Substitutions in a nanobody against a Bartonella DUF2293 protein

The starting design was a 124-residue nanobody, modelled with its CDR2 and CDR3 loops against a helical, partly acidic face of a DUF2293 domain-containing protein from an unclassified Bartonella. All structures and binding effects described here were computed, and none was measured.

Target sequence: MTTKRNETHSKILTKLFPAIPFIDAEAIKEAVTAKHLRKFPPSIAIWLAAIAYIRHSYTDYDQLRDDGYDRDSALHFVRDSINETLTIWRSSRYLEDDEEQQLI

Starting nanobody: QVKLEESGGGLVQAGGSLRLSCAASERAENIFGMAWFRQAPGAEREFVAVIRFLTDIIYYADSVKGRFTISRDNAKVTVYLQMNNLKREDTAVYFCAVQLELRKPRTESYYDYWGQGTQVTVSS

Modelled complex:
């Protein structure tokens, strides 16, 4: 079950992000195994893990939180930076305003 | 190696304006961001503004919002910093910097090449 789920995660990730760098892909594959993500279907788990990874690695999110912005404000300010990263990865999916509060 | 050529610094009275320019020796499609940082005497270098080339997203430091405007000229690979309503606290050496990889927009250590800096002095 776990090995089959890991194989499914790898296939979904490669298809969703055709131009993702190897380092980033490996980090997301590790992150997606977190206990709180196991309740989600693999495609949703990959998406949630990827957005969290991008937010912390490629945006000013953590700096904004340290500066006193609440989570929702900081996330909204960096949405375009998240989508910039998704563009470079040639993602077929982008983060929209109405799904920001669904993120982990 | 990318070369950055800054211009436009000088002495100005408080409340005045200056426009800084920075030209890069790199093609625009290879640039993810160009930014201005500044360093006052005895202080650490701090972020001022960045423009992201893929999306034209702009970020400003809180201390300059509403007074400074960053813009770019795609044809020349040049960025500008229009500085209005200058204050004595804006006195610093202003540095242009470029990111050649997709990295955090405001983090100094992720900028690959730097200009020599241009002095801006705001007198009372």
């Amino acid at each position: 079950m776990t090995t089959k789920r890991n194989e499914t995660h790898s296939k979904i990730l490669t298809k969703l992000f055709p131009a993702i760098p190897f380092i980033d892909a490996e980090a997301i594959k590790e992150a997606v195994t977190a206990k709180h993500l196991r309740k989600f279907p693999p495609s949703i788990a990959i998406w949630l893990a990827a957005i969290a990874y991008i937010r912390h690695s490629y945006t000013d999110y953590d700096q904004l939180r340290d500066d006193g912005y609440d989570r929702d404000s900081a996330l909204h300010f960096v949405r375009d930076s998240i989508n910039e990263t998704l563009t470079i990865w040639r993602s077929s999916r982008y983060l929209e305003d109405d799904e920001e509060q669904q993120l982990i | 190696q990318v070369k950055l050529e800054e211009s436009g610094g000088g002495l100005v009275q408080a409340g005045g304006s200056l426009r800084l320019s920075c030209a890069a020796s790199e093609r625009a499609e290879n640039i993810f961001g160009m930014a201005w940082f500044r360093q006052a005497p005895g202080a650490e270098r701090e972020f001022v503004a960045v423009i992201r080339f893929l999306t034209d997203i702009i970020y400003y430091a809180d201390s300059v919002k509403g007074r400074f405007t960053i813009s770019r000229d795609n044809a020349k690979v040049t960025v500008y910093l229009q500085m209005n309503n200058l204050k004595r606290e804006d006195t610093a050496v202003y540095f242009c910097a470029v990111q050649l990889e997709l990295r955090k927009p405001r983090t100094e250590s992720y900028y690959d090449y730097w200009g020599q800096g241009t002095q801006v002095t705001v007198s009372s």

Numbering runs sequentially along each chain, without an antibody scheme. Phe32 in CDR1 and Leu54 in CDR2 rested on target Ile88. Also in CDR2, Arg52 formed a salt bridge and Thr55 a hydrogen bond with target Glu84, while Ile57 touched target Asp80 and Tyr59 hydrogen-bonded to target Ser81. In CDR3, Leu102 lay against target Tyr58, Thr85 and Ile88, and Lys104, Pro105 and Arg106 followed the target's helix-to-loop stretch from His56 to Asp60. Each round was built on and compared with the template, the best design up to that point.

Round 1 tried Thr55Arg + Pro105Arg, and predicted binding was reduced. Thr55 had bonded to target Glu84, and Pro105 had lain against target Thr59 and Asp60. The variant could not be placed reliably on the target. Long arginines may have crowded these sites despite the nearby acids, but neither substitution could be blamed individually.

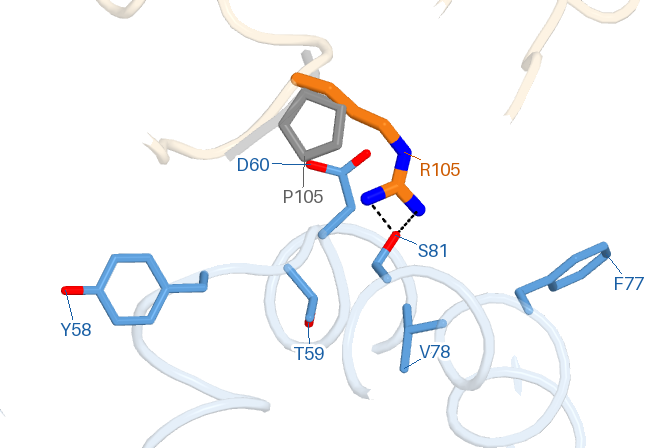
Pro105Arg near target Tyr58, Thr59, Asp60 and Ser81, with the old side chain gray, the new one orange and target residues blue. The close-ups each come from a single predicted structure, whose polar contacts are dashed; the text follows the consensus of the predictions, so the two can differ.

Leu54Arg + Pro105Gly, in round 2, gave a predicted loss. It replaced the leucine touching target Ile88 and swapped a rigid proline for flexible glycine, which may have loosened CDR3. With no dependable model of the complex, the cause remained open.

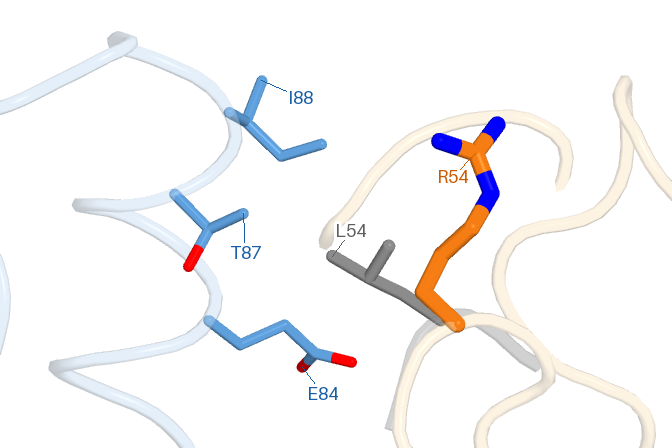
Leu54Arg, overlaid on the template's pose, near target Glu84, Thr87 and Ile88.

In round 3, Asp56Gly was predicted to bind worse. The nanobody's Asp56 had made no lasting contact with the target, yet the variant's placement became uncertain. Contacts did not explain this, though the aspartate may have helped shape CDR2.

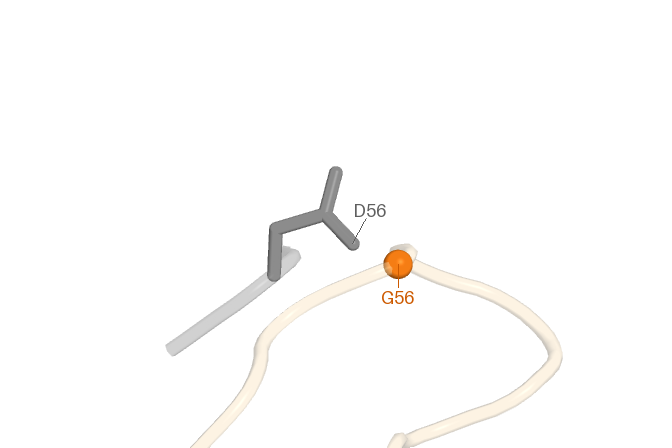
Asp56Gly, with no target residue close enough to draw.

Round 4 introduced Tyr110Gln in CDR3 and produced a predicted gain. Neither side chain touched the target consistently, and Pro105 lost its packing against target Asp60, so any benefit was presumably indirect, perhaps through loop shape. This variant became the template.

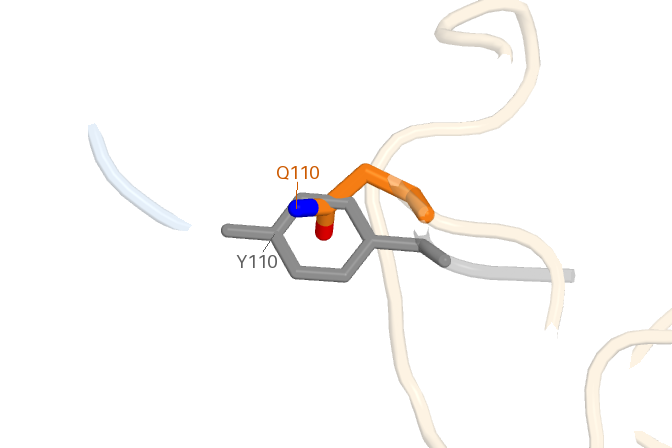
Tyr110Gln, with no target residue within drawing range.

With Pro105Lys in round 5 came a large predicted loss, and no convincing bound arrangement. By now the proline only grazed target Tyr58, Thr59, Asp60 and Ser81. Since arginine and glycine here had also appeared in weaker designs, its ring probably mattered for restraining the CDR3 backbone.

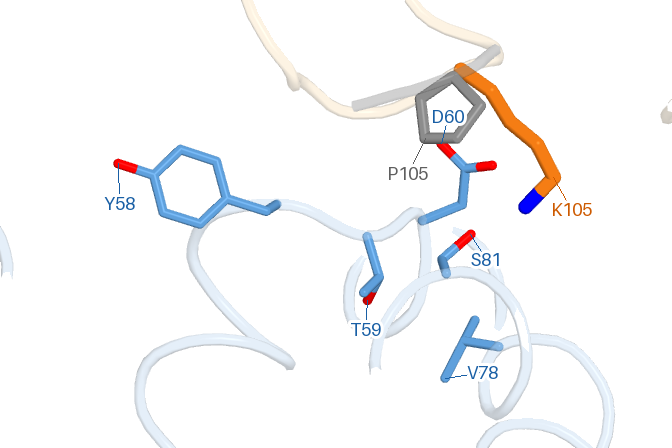
Pro105Lys, overlaid on the template's pose, near target Tyr58, Thr59, Asp60 and Ser81.

Round 6 combined Leu54Lys + Lys104Leu, and predicted binding fell sharply. Leu54 had touched target Ile88. Lys104 had stretched along target Ser57, Tyr58 and Thr59 and hydrogen-bonded to the backbone of target His56, a bond that leucine's side chain cannot make. The resulting complex was too uncertain to separate the two effects.

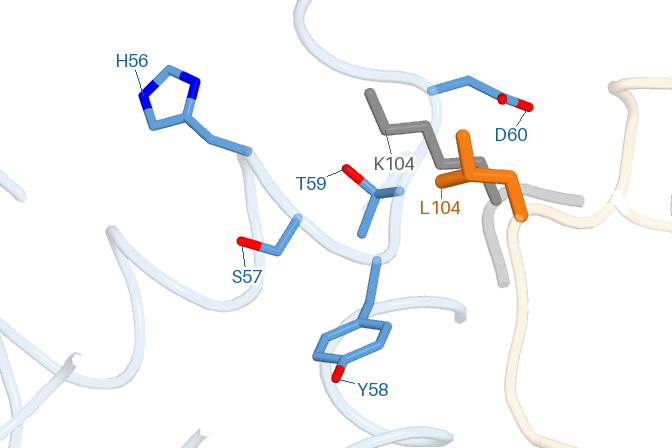
Lys104Leu beside target residues His56 through Asp60.

Lys104Met, in round 7, was predicted to bind far worse and had no well-defined position on the target. Methionine is long and flexible like lysine but lacks the charged amine. This suggested that reach was insufficient without a donor for the backbone carbonyl of target His56.

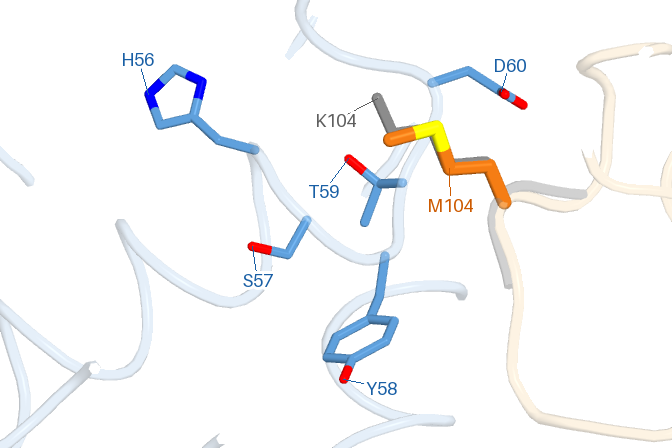
Lys104Met beside target residues His56 through Asp60.

Round 8 tested Tyr59Ser, leaving predicted binding essentially unchanged. The tyrosine had hydrogen-bonded to the side chain and backbone of target Ser81, whereas the short serine made no persistent contact. Nanobody Phe32 gained contact with target Glu84. The Ser81 bonds therefore seemed dispensable in this setting, and the template stayed as it was.

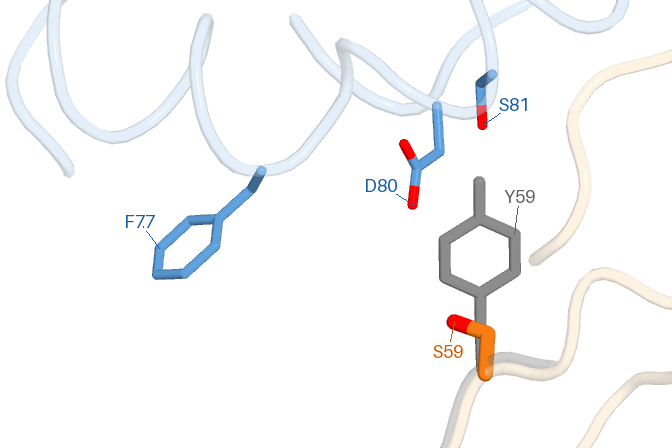
Tyr59Ser near target Phe77, Asp80 and Ser81.

For Lys104Asp in round 9, the result was a large predicted loss, with no trustworthy pose. Aspartate is too short to follow lysine's path along target Ser57 to Thr59 and cannot donate the bond to target His56. Its negative charge may also have been unwelcome near target Asp60.

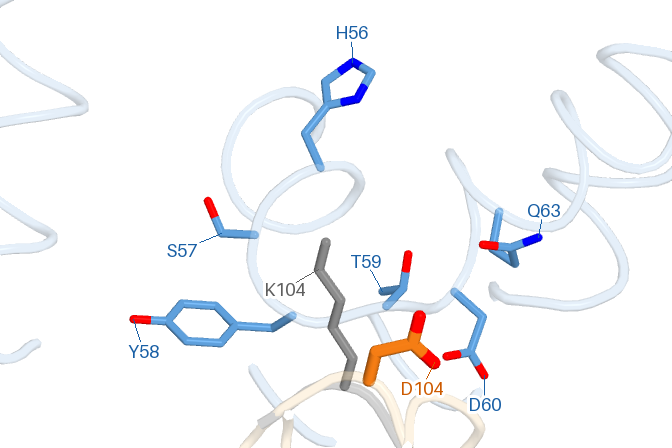
Lys104Asp, overlaid on the template's pose, near target His56 through Asp60 and Gln63.

Arg106Gln improved predicted binding in round 10. Glutamine gave up the salt bridge to target Asp60 but kept the packing and the hydrogen bond from the nanobody's backbone, so the charge appeared unnecessary. CDR2's contacts shifted too: Thr55 reached target Ile88, Ile57 left target Asp80, and Tyr59 now leaned on target Ser81 and hydrogen-bonded to target Glu84 instead. This resettling may have supplied the gain, and the variant became the template.

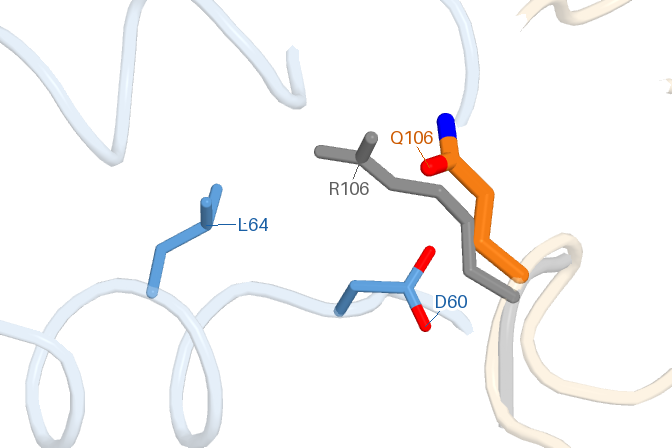
Arg106Gln near target Asp60 and Leu64.

In round 11, Ile57Phe made no appreciable difference to predicted binding. The ring lay against target Glu84 as isoleucine had, and nanobody Tyr59 added packing on that same residue. The site seemed to have room for an aromatic group without rewarding it, and the template kept isoleucine.

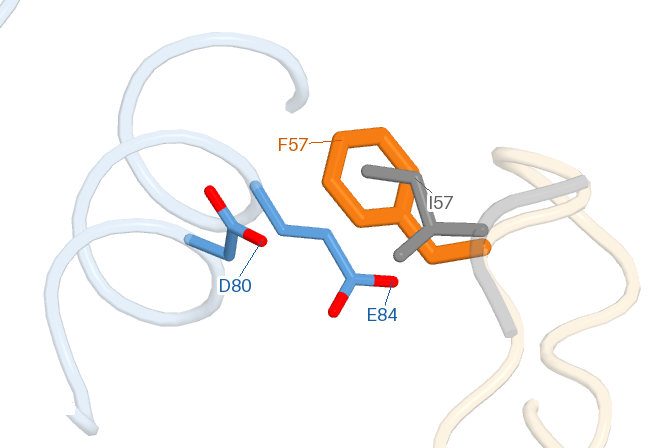
Ile57Phe near target Asp80 and Glu84.

Round 12 applied Lys104Leu alone, and predicted binding was greatly reduced. Leucine could not replace the hydrogen bond to target His56, and the complex was again poorly defined. Although the template had since changed, this suggested that Lys104Leu was enough to account for round 6.

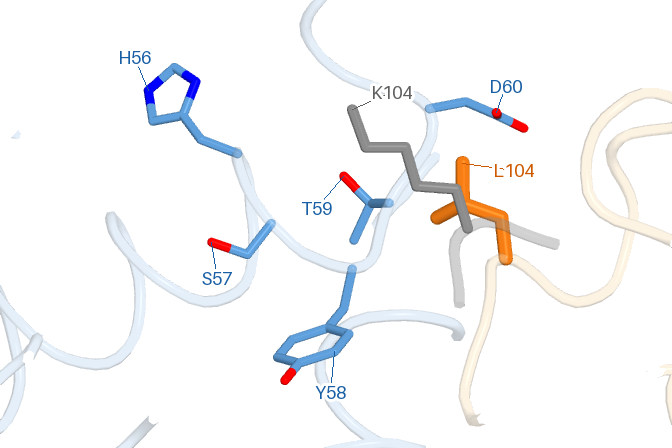
Lys104Leu alongside target His56, Ser57, Tyr58, Thr59 and Asp60.

Lys104Ile followed in round 13, with a heavy predicted loss and no reliable placement. Isoleucine offers a short, branched hydrocarbon where lysine had lain extended along target Ser57 to Thr59. Every replacement tried here lacked the amine that bonded to target His56, making that the likeliest common explanation.

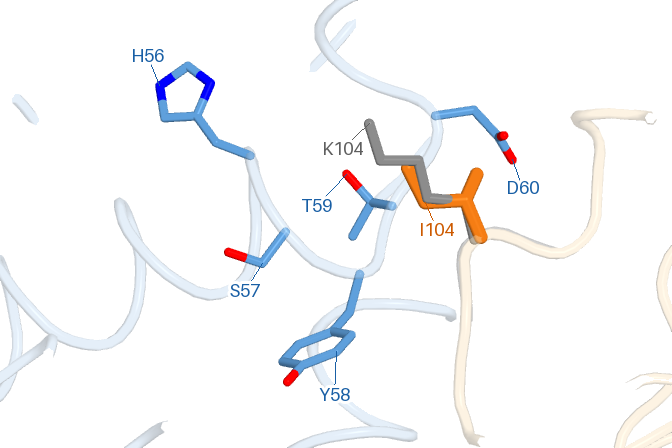
Lys104Ile, overlaid on the template's pose, beside target His56 through Asp60.

Round 14 paired Leu54Lys + Ile57Phe, which was predicted to bind better. Lys54 only brushed target Ile88, where leucine had rested against it. Phe57 spanned target Asp80 and Glu84, and nanobody Tyr59 gained packing on Glu84. Because Ile57Phe alone had been neutral, the gain probably needed Lys54, by itself or together with the ring. A positive charge might suit this acidic surface, although no salt bridge from Lys54 appeared. Both substitutions entered the template.

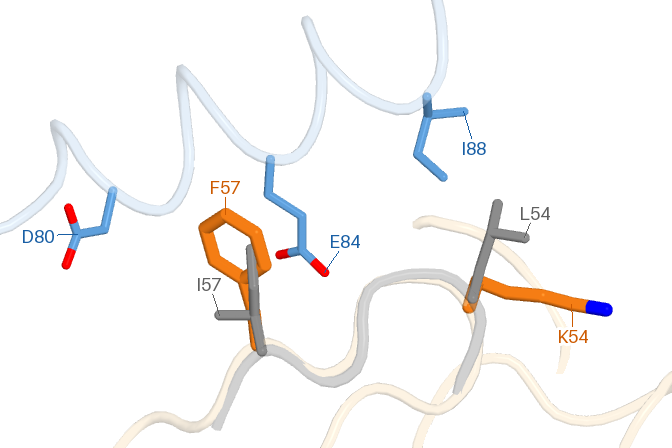
Leu54Lys + Ile57Phe near target Asp80, Glu84 and Ile88.

Leu102Tyr, in round 15, brought a large predicted loss. Leucine had nestled against target Tyr58 and Thr85, and the variant found no convincing fit. A larger, rigid ring with a polar tip may have been too much for that space.

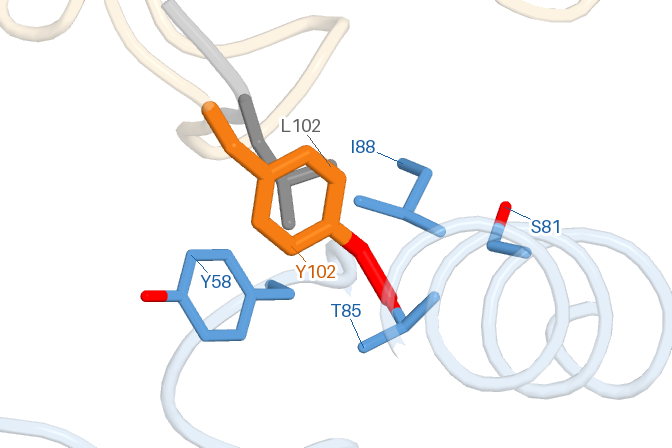
Leu102Tyr near target Tyr58, Ser81, Thr85 and Ile88.

In round 16, Thr55Phe was predicted to bind much worse. Threonine had hydrogen-bonded to target Glu84 while touching both it and target Ile88. Phenylalanine lay against target Thr87 and Ile88 and no longer engaged Glu84. Nanobody Phe57 traded target Asp80 for Thr87, Tyr59 picked up Asp80, and Lys104 lost its bond to target His56. New packing apparently failed to compensate for the lost hydrogen bonds.

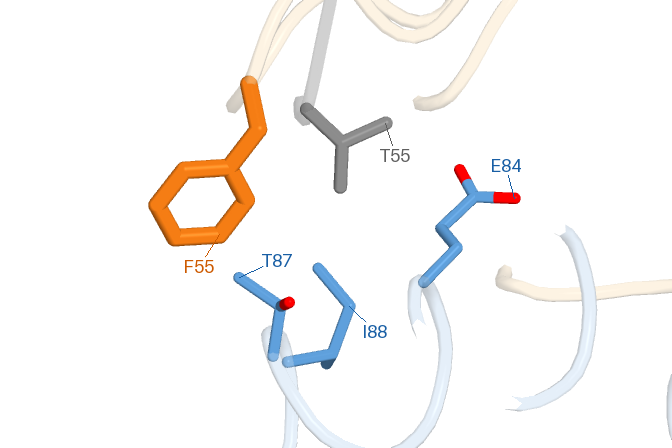
Thr55Phe near target Glu84, Thr87 and Ile88.

Thr55Gly + Tyr59Phe sharply reduced predicted binding in round 17. Glycine made no sustained contact, while Phe59 lay against target Asp80, Ser81 and Glu84, and nanobody Phe57 again moved from target Asp80 to Thr87. Each substitution removed a hydroxyl that had bonded to target Glu84. That plausibly explained the loss, though their shares could not be separated.

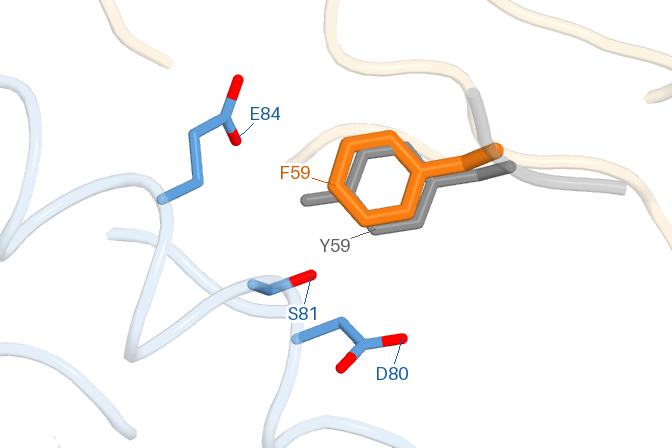
Tyr59Phe near target Asp80, Ser81 and Glu84.

Round 18 tried Tyr59Lys + Gln106Arg, giving a predicted loss. Lys59 formed a salt bridge with target Asp80 and a hydrogen bond to the backbone of target Phe77, but gave up tyrosine's contacts with target Ser81 and Glu84. Arg106 held target Asp60 as glutamine had, without regaining its salt bridge. Either substitution could have been responsible, and reversing the gain of round 10 was a plausible contributor.

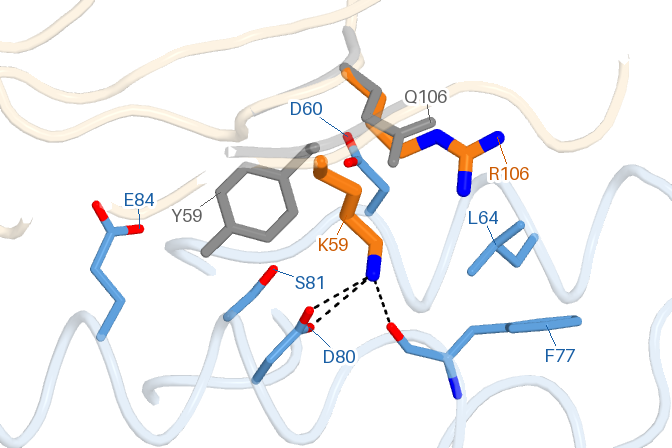
Tyr59Lys + Gln106Arg near target Asp60, Phe77, Asp80, Ser81 and Glu84.

Leu102Asp, in round 19, was predicted to bind far worse and left the nanobody's placement in doubt. It put a short, charged group where leucine had covered target Tyr58 and Thr85. Together with the tyrosine result, this suggested a site that needed a nonpolar side chain of about leucine's size.

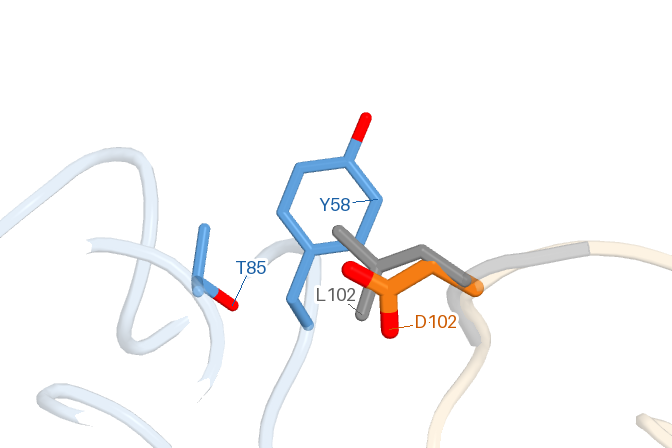
Leu102Asp, overlaid on the template's pose, near target Tyr58 and Thr85.

The best design was the template from round 14, carrying Leu54Lys + Ile57Phe + Arg106Gln + Tyr110Gln. It was predicted to bind far better than the starting nanobody, and its interface was modelled with confidence.

Final nanobody: QVKLEESGGGLVQAGGSLRLSCAASERAENIFGMAWFRQAPGAEREFVAVIRFKTDFIYYADSVKGRFTISRDNAKVTVYLQMNNLKREDTAVYFCAVQLELRKPQTESQYDYWGQGTQVTVSS

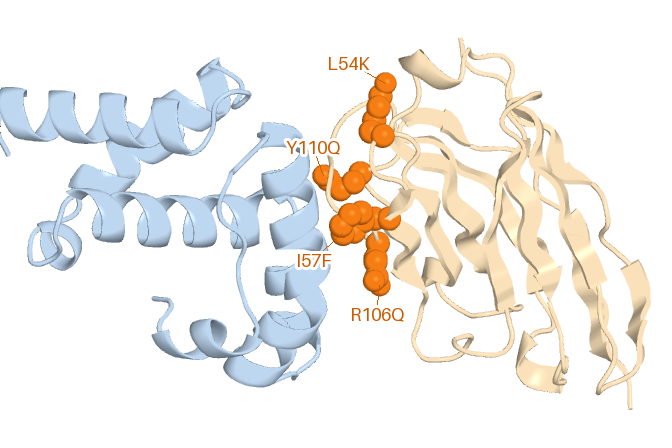
The whole final complex, with the target pale blue, the nanobody pale orange and side chains that differ from the start as orange spheres.

Against this target, the predictions favored a CDR3 with Leu102 on target Tyr58 and Thr85, and with the long, amine-tipped Lys104 reaching the backbone of target His56. They favored keeping Pro105, probably for loop shape, and a neutral glutamine at 106, whose backbone bonded to target Asp60 alongside hydrogen bonds from nanobody Thr107. In CDR2, the preferred arrangement surrounded target Glu84 with the charge of Arg52 and the hydroxyls of Thr55 and Tyr59, though the evidence for threonine was firmer than for tyrosine. Lys54 and Phe57 were favored as a pair. Nanobody Phe32 covered target Ile88, but like Arg52 and Thr107 it was never varied.

The predictions argued against nonpolar or acidic replacements for Lys104, an aromatic or acidic residue at 102, and loss of the small hydroxyl side chain at 55. An added salt bridge did not guarantee a predicted gain. Positions without direct contacts also deserved care, since the models preferred aspartate to glycine at nanobody position 56 and glutamine to tyrosine at 110.